# Side-chain substitutions in a minibinder against an ASCH domain-containing protein

The target is an ASCH domain-containing protein.

Target sequence: MKCLSVSQPYADLIIQGKKTVELRTWNTKFRGEFLVHAPLVIKTEVCKKLGIDKESLRTGVIIGRAELYDVKVYNTAKELKSDYSKHLASSEFLDHKYGFLLKNPKELRVPIPYKGSLGIF

Starting binder sequence: QRIARLSEYELNEAELEFYMEIFISLAEEIGSGNATPATKSILRTLYSSFSEEQKKSFPSSEREFIEKLLQ

Computed backbone of the complex, before any changes:
């Protein structure tokens, strides 16, 4: 099973089903289930904007899985901003033109400790 | 939790299957030479944290594959 590292709070938002689009600067042909890994880095300003307590966030762990079913290409900042309710990303992601479309998030009962990078897809 | 042991959790069948899918996936990457040494350490730690009862809920071929890899 492939793995993707997603900085908190975005990793938790994916597993909770609140974030259904993950923004990247690169494309992929991969489709299917992947493990969601939360690295040690927390995006503190995002936590403030979304009202998330950063002390509640899990880091250095695999937290669950989701399914990548398609990739949307954003050609303009307007298109990207129109999907804000899906990606929840701050303005620092305006140059991220690939939206990984996610469904079927599933959380692990007990997160799996991991402090490195698993293979990405 | 101080020391995470999966044997201390009452995991249902779907949860056990999810963990086993992850273990098999990690084991396959180790066996193919596509994984880092950290992957084997993670697999060893997590697999050994299951009770023998939890492990017996899995197909014997999958148990044997993982256990042989971790020798």
């Amino acid at each position: 099973m492939k793995c993707l590292s997603v900085s908190q709070p975005y990793a938790d938002l994916i597993i909770q089903g609140k974030k259904t689009v993950e923004l990247r600067t690169w494309n992929t042909k991969f489709r299917g289930e992947f493990l969601v890994h939360a690295p040690l880095v927390i995006k503190t300003e995002v936590c403030k904007k979304l009202g998330i307590d950063k002390e509640s966030l899990r880091t250095g762990v695999i937290i669950g899985r989701a399914e990548l079913y398609d990739v949307k290409v954003y050609n303009t900042a307007k298109e990207l901003k129109s999907d804000y309710s899906k990606h929840l990303a701050s303005s620092e992601f305006l140059d991220h033109k690939y939206g990984f479309l996610l469904k079927n998030p599933k959380e692990l009962r007990v997160p799996i400790p991991y402090k490195g990078s698993l293979g990405i897809f | 939790q101080r020391i995470a042991r999966l044997s201390e959790y009452e995991l249902n069948e779907a949860e056990l299957e999810f963990y086993m899918e992850i273990f098999i996936s990690l084991a396959e990457e180790i066996g193919s030479g596509n994984a880092t040494p950290a992957t084997k350490s993670i697999l060893r730690t997590l697999y050994s944290s299951f009770s023998e009862e939890q492990k017996k809920s899995f197909p014997s071929s999958e148990r044997e594959f993982i256990e042989k890899l971790l020798q």

All structures and effects on binding are computed, not measured, and reflect how a prediction model judges the interface.

## Trial 1. Positions 15 and 21

With tryptophan in place of Glu15 and aspartate in place of Glu21, both in the binder's first helix, the design is expected to be a weaker binder than the start. The original glutamates form salt bridges with target Arg109 and Arg65, respectively, whereas the variant cannot be placed reliably. Tryptophan removes a charge and aspartate shortens the reach of another, so either could be responsible.

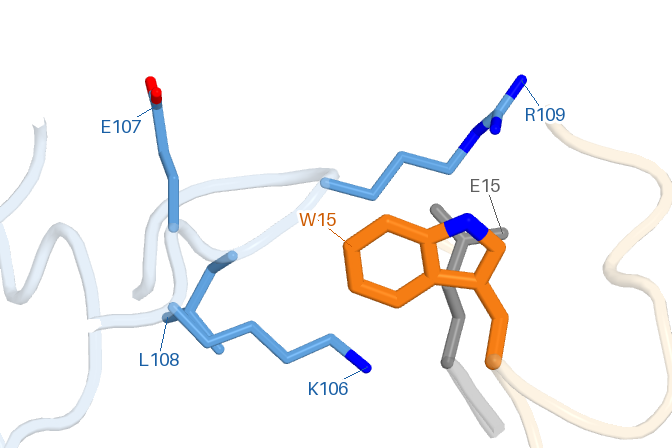
Tryptophan (orange) in place of binder Glu15 (gray), with target Lys106, Glu107, Leu108 and Arg109 in blue. Here and below, any dashes link polar atoms that lie close in one sampled model; the text counts only contacts that most of the models share.

## Trial 2. Position 18

Glutamine in place of binder Phe18, in the first helix, leaves computed binding about the same, and the start remains the running best. The phenyl ring rests against target Gly64, Arg65, Lys106 and Leu108, while glutamine only grazes this patch. The binder shifts, and its Tyr19 and Glu29 gain hydrogen bonds to the target backbone, which may offset the lost packing.

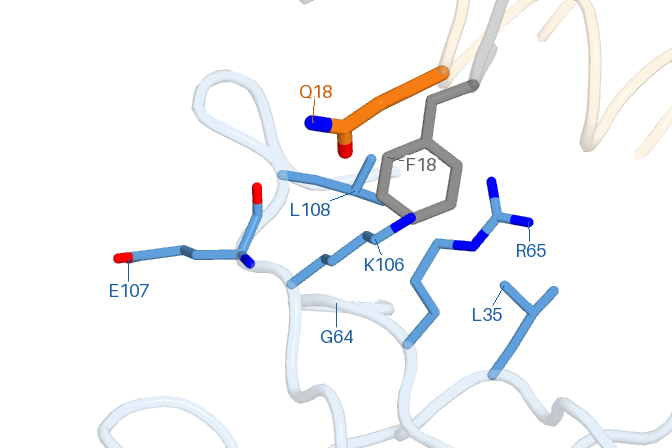
Glutamine in place of binder Phe18, near target Gly64, Arg65, Lys106 and Leu108.

## Trial 3. Position 6

Phenylalanine in place of Leu6, in the binder's N-terminal loop, gives a predicted loss. Both side chains touch target Val110. Although contacts appear elsewhere, binder Leu11 and Glu15 stop packing against target Arg109, suggesting that the larger ring disturbs the neighbouring fit.

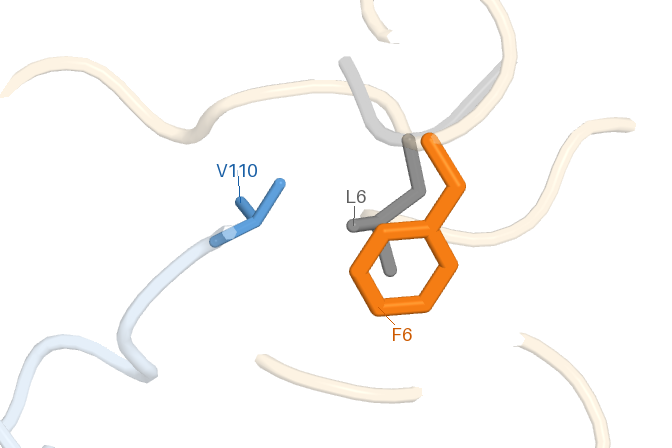
Phenylalanine in place of binder Leu6, beside target Val110.

## Trial 4. Positions 15 and 25

When the binder's first helix carries arginine in place of Glu15 and isoleucine in place of Ser25, computed binding goes down sharply. No dependable arrangement of the complex emerges. Arginine puts a positive charge where glutamate paired with target Arg109, and isoleucine lacks the hydroxyl suited to Ser25's hydrogen bond with the backbone of target Met1. Both are plausible causes.

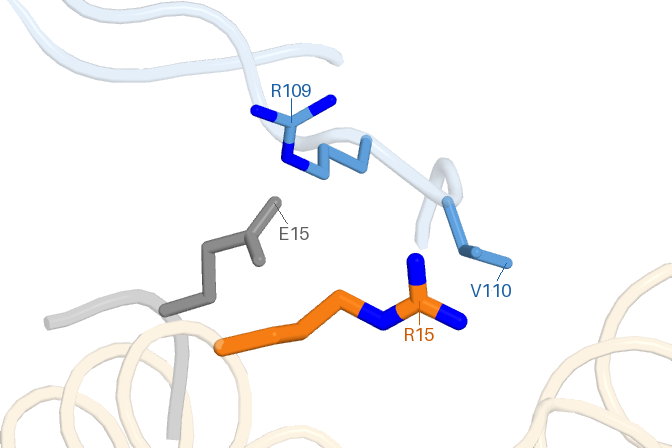
Arginine in place of binder Glu15, with target Arg109 and Val110.

## Trial 5. Position 11

Aspartate in place of binder Leu11, in the loop before the first helix, brings a large predicted loss. Leucine lies against target Arg109, and without it the binder's position becomes uncertain. An acid might seem a natural partner for arginine, but this site probably needs nonpolar contact with the hydrocarbon stem of that side chain.

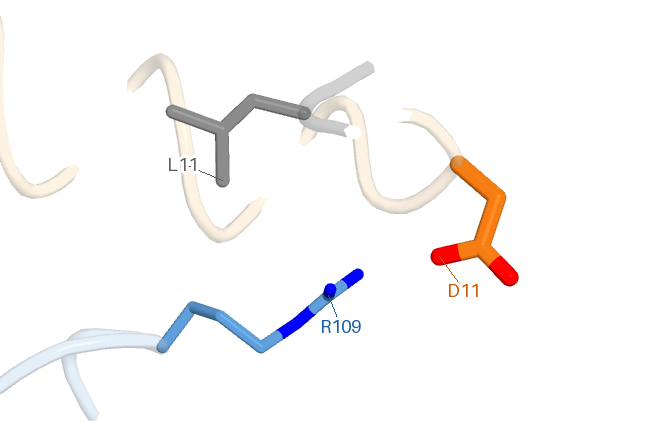
Aspartate in place of binder Leu11, overlaid on the earlier pose beside target Arg109.

## Trial 6. Position 19

Methionine in place of Tyr19, in the binder's first helix, is expected to make a much weaker binder. Tyrosine sits against target Leu108 and Ile112 and hydrogen-bonds to the backbone of target Val110; the variant has no reliable placement. Methionine retains hydrophobic character, so the missing ring, hydroxyl or both probably matter.

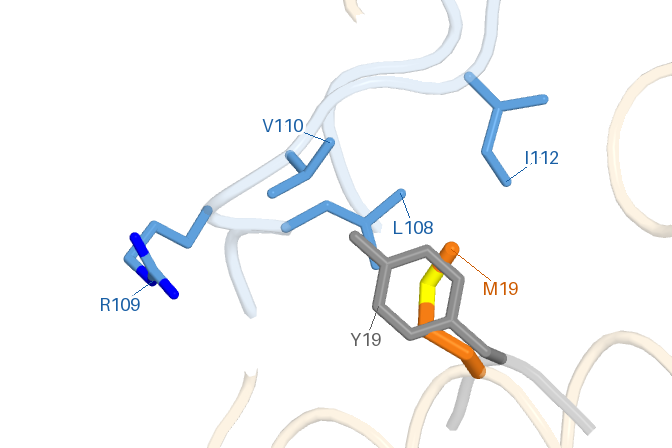
Methionine in place of binder Tyr19, with target Leu108, Arg109, Val110 and Ile112.

## Trial 7. Positions 18 and 19

Tryptophan in place of both Phe18 and Tyr19 in the binder sends computed binding far down. The original rings meet the target around its Leu108, but the variant's contacts cannot be assigned with confidence. The bulkier indoles may crowd this surface, and the tyrosine hydroxyl is also gone. This trial cannot separate the substitutions.

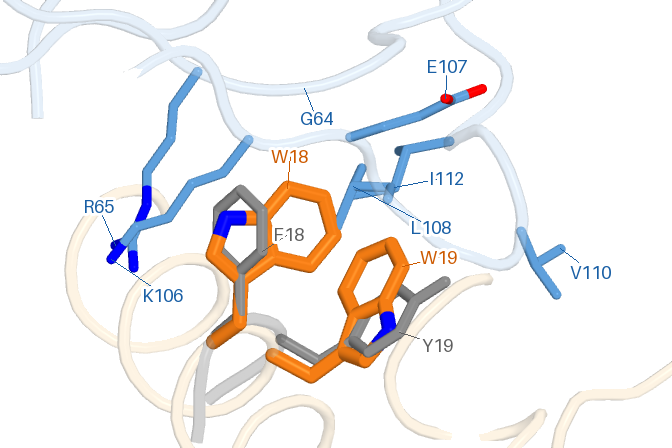
Tryptophans in place of binder Phe18 and Tyr19, overlaid on the earlier pose near target Arg65, Leu108, Val110 and Ile112.

## Trial 8. Positions 6 and 46

Serine in place of Leu6 in the binder's loop, together with valine in place of Leu46 in its second helix, produces a predicted loss. The leucines reach target Val110 and Ile112, respectively, whereas neither smaller replacement keeps a stable contact. The binder moves and finds other packing, which apparently fails to make up for the hydrophobic surface removed.

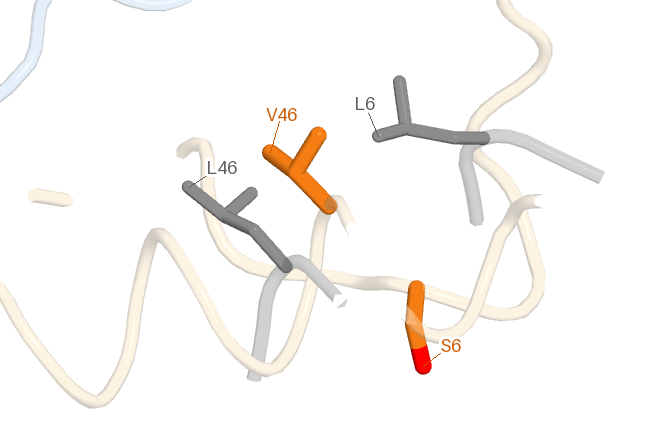
Serine in place of binder Leu6 and valine in place of Leu46, with the old binder overlaid on the new pose.

## Trial 9. Position 21

With proline in place of binder Glu21, computed binding drops steeply. The acid that paired with target Arg65 is gone, and the complex is no longer modelled reliably. Proline also lacks a backbone amide hydrogen, so it may distort the first helix in the middle of its binding face.

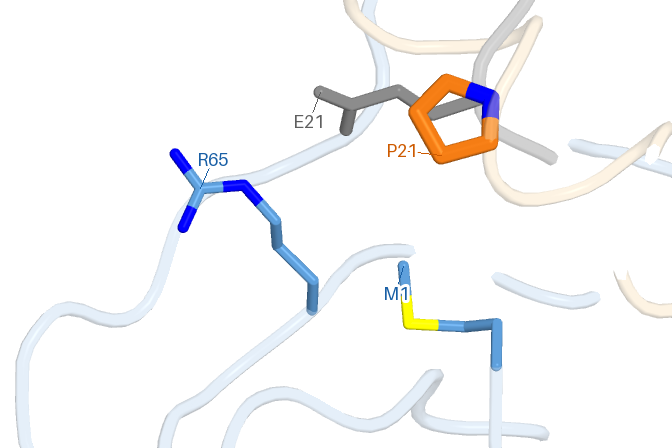
Proline in place of binder Glu21, with target Met1 and Arg65.

## Trial 10. Positions 21 and 22

Leucine in place of both Glu21 and Ile22, in the binder's first helix, leads to a large predicted loss. No convincing placement remains. Leucine cannot reproduce the glutamate's salt bridge to target Arg65, and its branching may fit poorly where isoleucine meets target Leu35, Leu108 and Ile112. Their separate contributions are unknown.

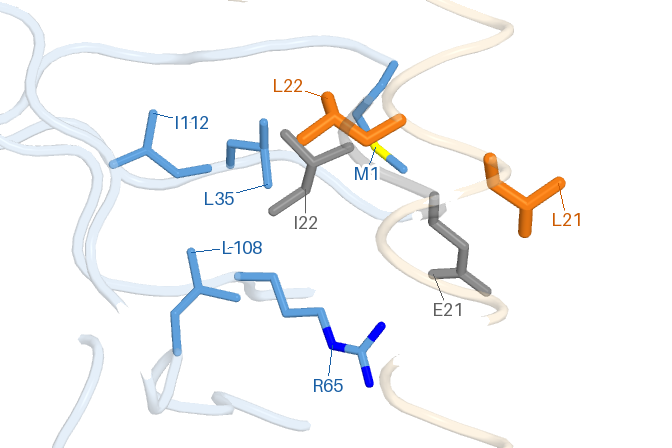
Leucines in place of binder Glu21 and Ile22, near target Met1, Leu35, Arg65, Leu108 and Ile112.

## Trial 11. Position 19

Tryptophan in place of binder Tyr19, now alone, is expected to give a far weaker binder. The docking again becomes uncertain, even with binder Phe18 intact. Since neither methionine nor another aromatic serves here, the site appears to favor tyrosine's particular shape and its hydrogen bond to the backbone of target Val110.

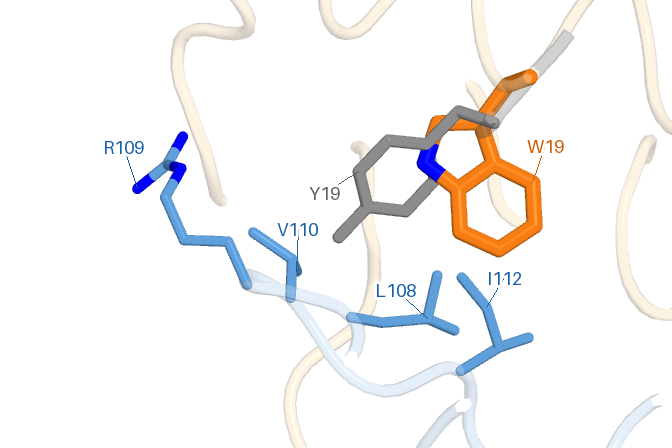
Tryptophan in place of binder Tyr19, with target Leu108, Arg109, Val110 and Ile112.

## Trial 12. Position 41

Glutamate in place of Ser41, in the binder's second helix, yields a predicted gain, and this variant becomes the running best. Neither residue holds a consistent target contact in this comparison. Elsewhere, binder Tyr9 gains packing against target Arg109 as binder Glu15 loses it, and binder Glu21 reaches target Met1. Extra negative charge may suit the lysine-rich target, but the contacts offer no clear explanation.

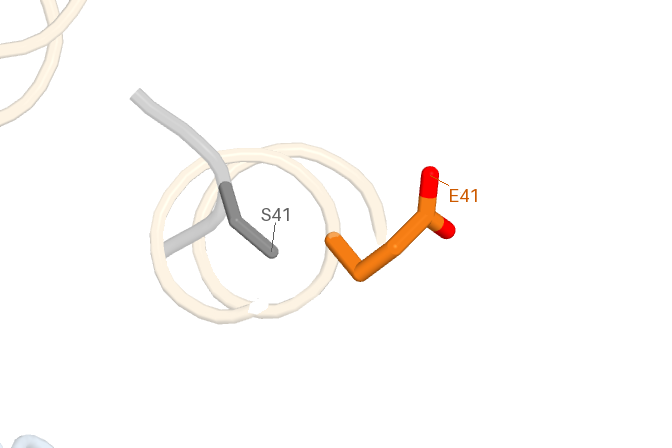
Glutamate in place of binder Ser41, with no target residue near enough to show.

## Trial 13. Positions 4 and 29

With leucine in place of Ala4 in the binder's N-terminal loop and aspartate in place of Glu29 in its first helix, computed binding goes up. Both are carried forward. Alanine touches only target Val110, while leucine extends to target Ile112 and Pro113 in a shifted pose. Binder position 29 trades a hydrogen bond to target Tyr114 and contact with target Leu118 for a hydrogen bond to the backbone of target Met1. Wider nonpolar coverage, the new polar contact or both could account for the gain.

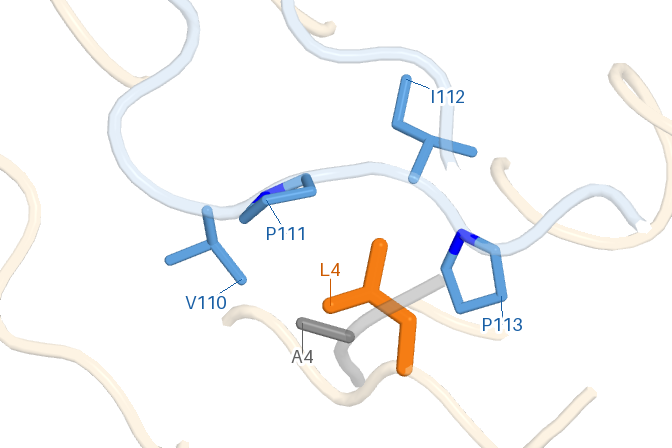
Leucine in place of binder Ala4, with the old binder overlaid on the new pose near target Val110, Pro111, Ile112 and Pro113.

## Trial 14. Positions 4 and 46

Isoleucine in place of binder Leu4 and phenylalanine in place of binder Leu46 give a predicted loss against the running best. Isoleucine reaches only target Val110, while phenylalanine spreads from target Ile112 across the stretch from Val110 to Pro113. The binder repositions, and its Asp29 loses the hydrogen bond to target Met1. Broader contact at one site may thus come at the expense of the overall fit.

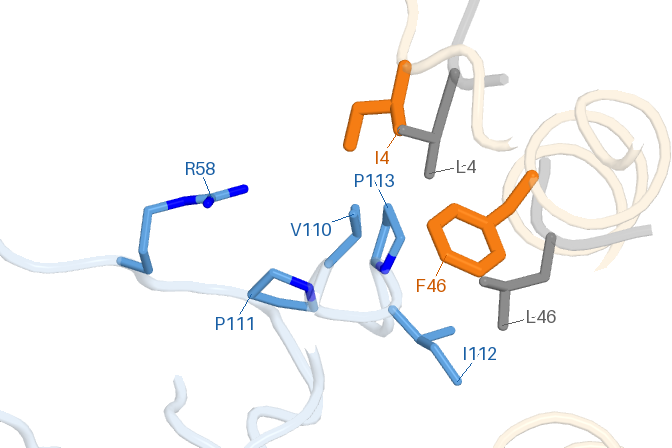
Isoleucine in place of binder Leu4 and phenylalanine in place of Leu46, with the old binder overlaid on the new pose near target Arg58 and Val110 to Pro113.

## Trial 15. Position 69

Alanine in place of Leu69, in the binder's fourth helix, causes a large predicted loss. This leucine has no persistent contact with the target, yet the variant cannot be docked with confidence. The interface does not explain this; the leucine may support the binder's own fold.

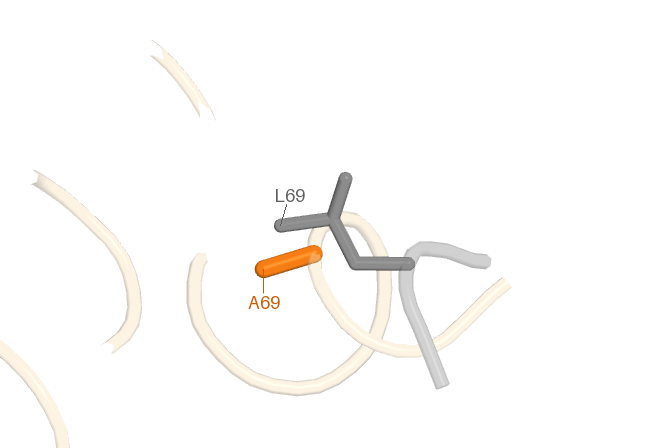
Alanine in place of binder Leu69, overlaid on the earlier pose with no target residue nearby.

## Trial 16. Positions 18 and 69

A design with methionine in place of Phe18 and alanine in place of Leu69 is expected to be a much weaker binder. The ring that lay against target Arg65 and Lys106 to Leu108 is removed, and the placement is unresolved. Because the alanine alone gives a large predicted loss, little can be inferred about methionine.

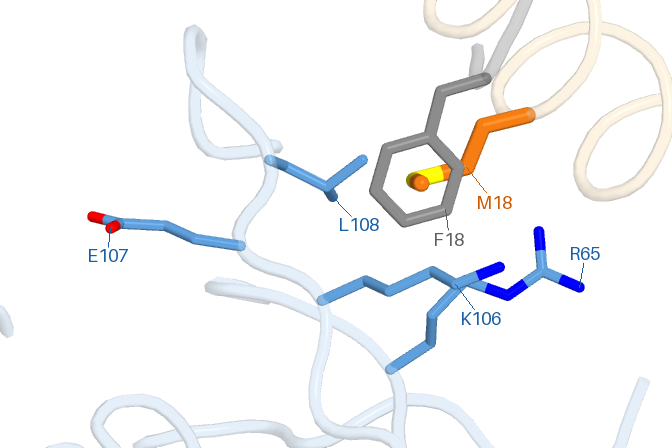
Methionine in place of binder Phe18, with target Arg65, Lys106, Glu107 and Leu108.

## Trial 17. Positions 45 and 49

Isoleucine in place of Thr45 and glycine in place of Ser49, both in the binder's second helix, bring a predicted gain and join the running best. Threonine brushes target Ile112 and Pro113, and isoleucine adds an equally light touch on target Tyr114. Position 49 has no stable target contact either way.

Elsewhere, binder Arg2 gains a hydrogen bond to the backbone of target Thr59 and packing against target Pro113, while binder Ala38 moves from target Tyr114 to Phe121. Some other packing is lost. The benefit may be indirect and cannot be assigned to either substitution.

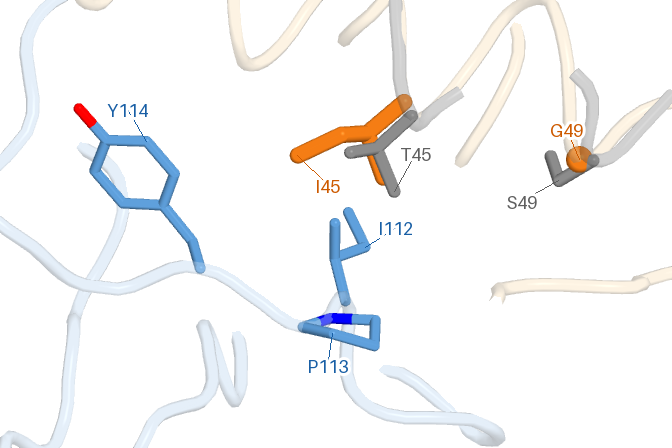
Isoleucine in place of binder Thr45 and glycine in place of Ser49, near target Ile112, Pro113 and Tyr114.

## Trial 18. Positions 18 and 46

With tyrosine in place of binder Phe18 and methionine in place of binder Leu46, computed binding goes down. Tyrosine keeps the ring's packing and adds hydrogen bonds to the backbone of target Arg65 and Lys106, while methionine still meets target Ile112. However, binder Leu11 and Glu15 lose their packing against target Arg109, as in trial 3, which may outweigh the added bonds.

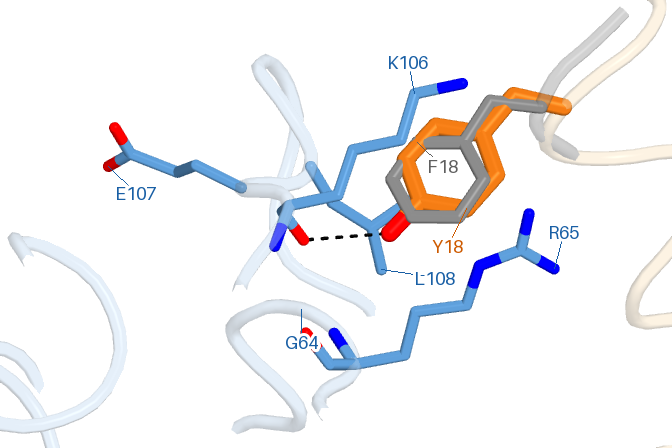
Tyrosine in place of binder Phe18, with target Gly64, Arg65 and Lys106 to Leu108.

## Trial 19. Position 13

Proline in place of binder Glu13 leaves predicted binding essentially unchanged and is not retained. Neither residue engages the target consistently. The position lies near the beginning of the first helix, where proline is generally easier to accommodate than in the middle.

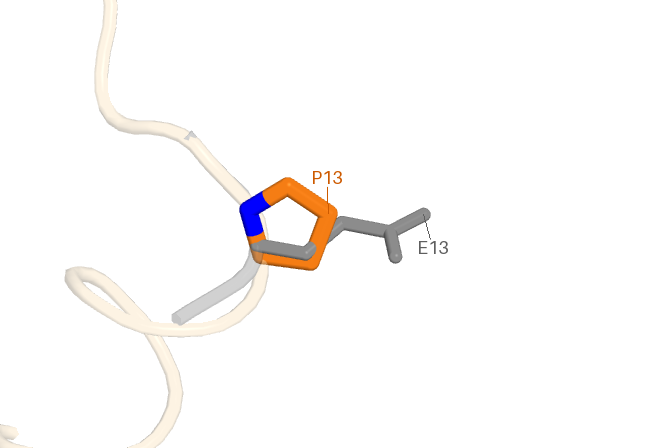
Proline in place of binder Glu13, with no target residue near enough to show.

## The resulting design

The overall best is the design from trial 17, which is expected to be a far stronger binder than the start. It carries leucine in place of Ala4, aspartate in place of Glu29, glutamate in place of Ser41, isoleucine in place of Thr45 and glycine in place of Ser49.

Final binder sequence: QRILRLSEYELNEAELEFYMEIFISLAEDIGSGNATPATKEILRILYSGFSEEQKKSFPSSEREFIEKLLQ

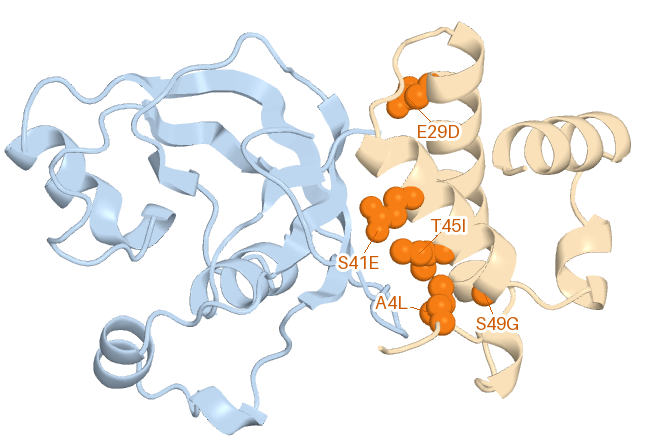
The final complex, with the target pale blue, the binder pale orange and the side chains that differ from the start as orange spheres.

## What the predictions favor

The predictions favor a binder whose first helix carries the interface. Its Tyr19 covers target Leu108, Val110 and Ile112 while hydrogen-bonding to the backbone, and its nonpolar Phe18 and Ile22 pack alongside, although position 18 tolerates glutamine. Binder Glu15 and Glu21 pair with target Arg109 and Arg65, with binder Leu11 adding nonpolar contact to the former. Small polar side chains at binder positions 25 and 29 bond to the backbone of target Met1.

Around this helix, the favored design places leucines at positions 4 and 46 against target Ile112, and its Glu41 and Ile42 against target Tyr114. Of the retained substitutions, only glutamate at position 41 is shown to help on its own in the predictions.

The computed losses argue against methionine or tryptophan at binder position 19, aspartate at 11, phenylalanine at 6, proline at 21 and alanine at 69. Paired substitutions also suggest keeping the glutamates at 15 and 21 and the leucine at 46. Added bulk or extra hydrogen bonds do not by themselves ensure a predicted gain, so each new contact should be weighed against the packing it displaces.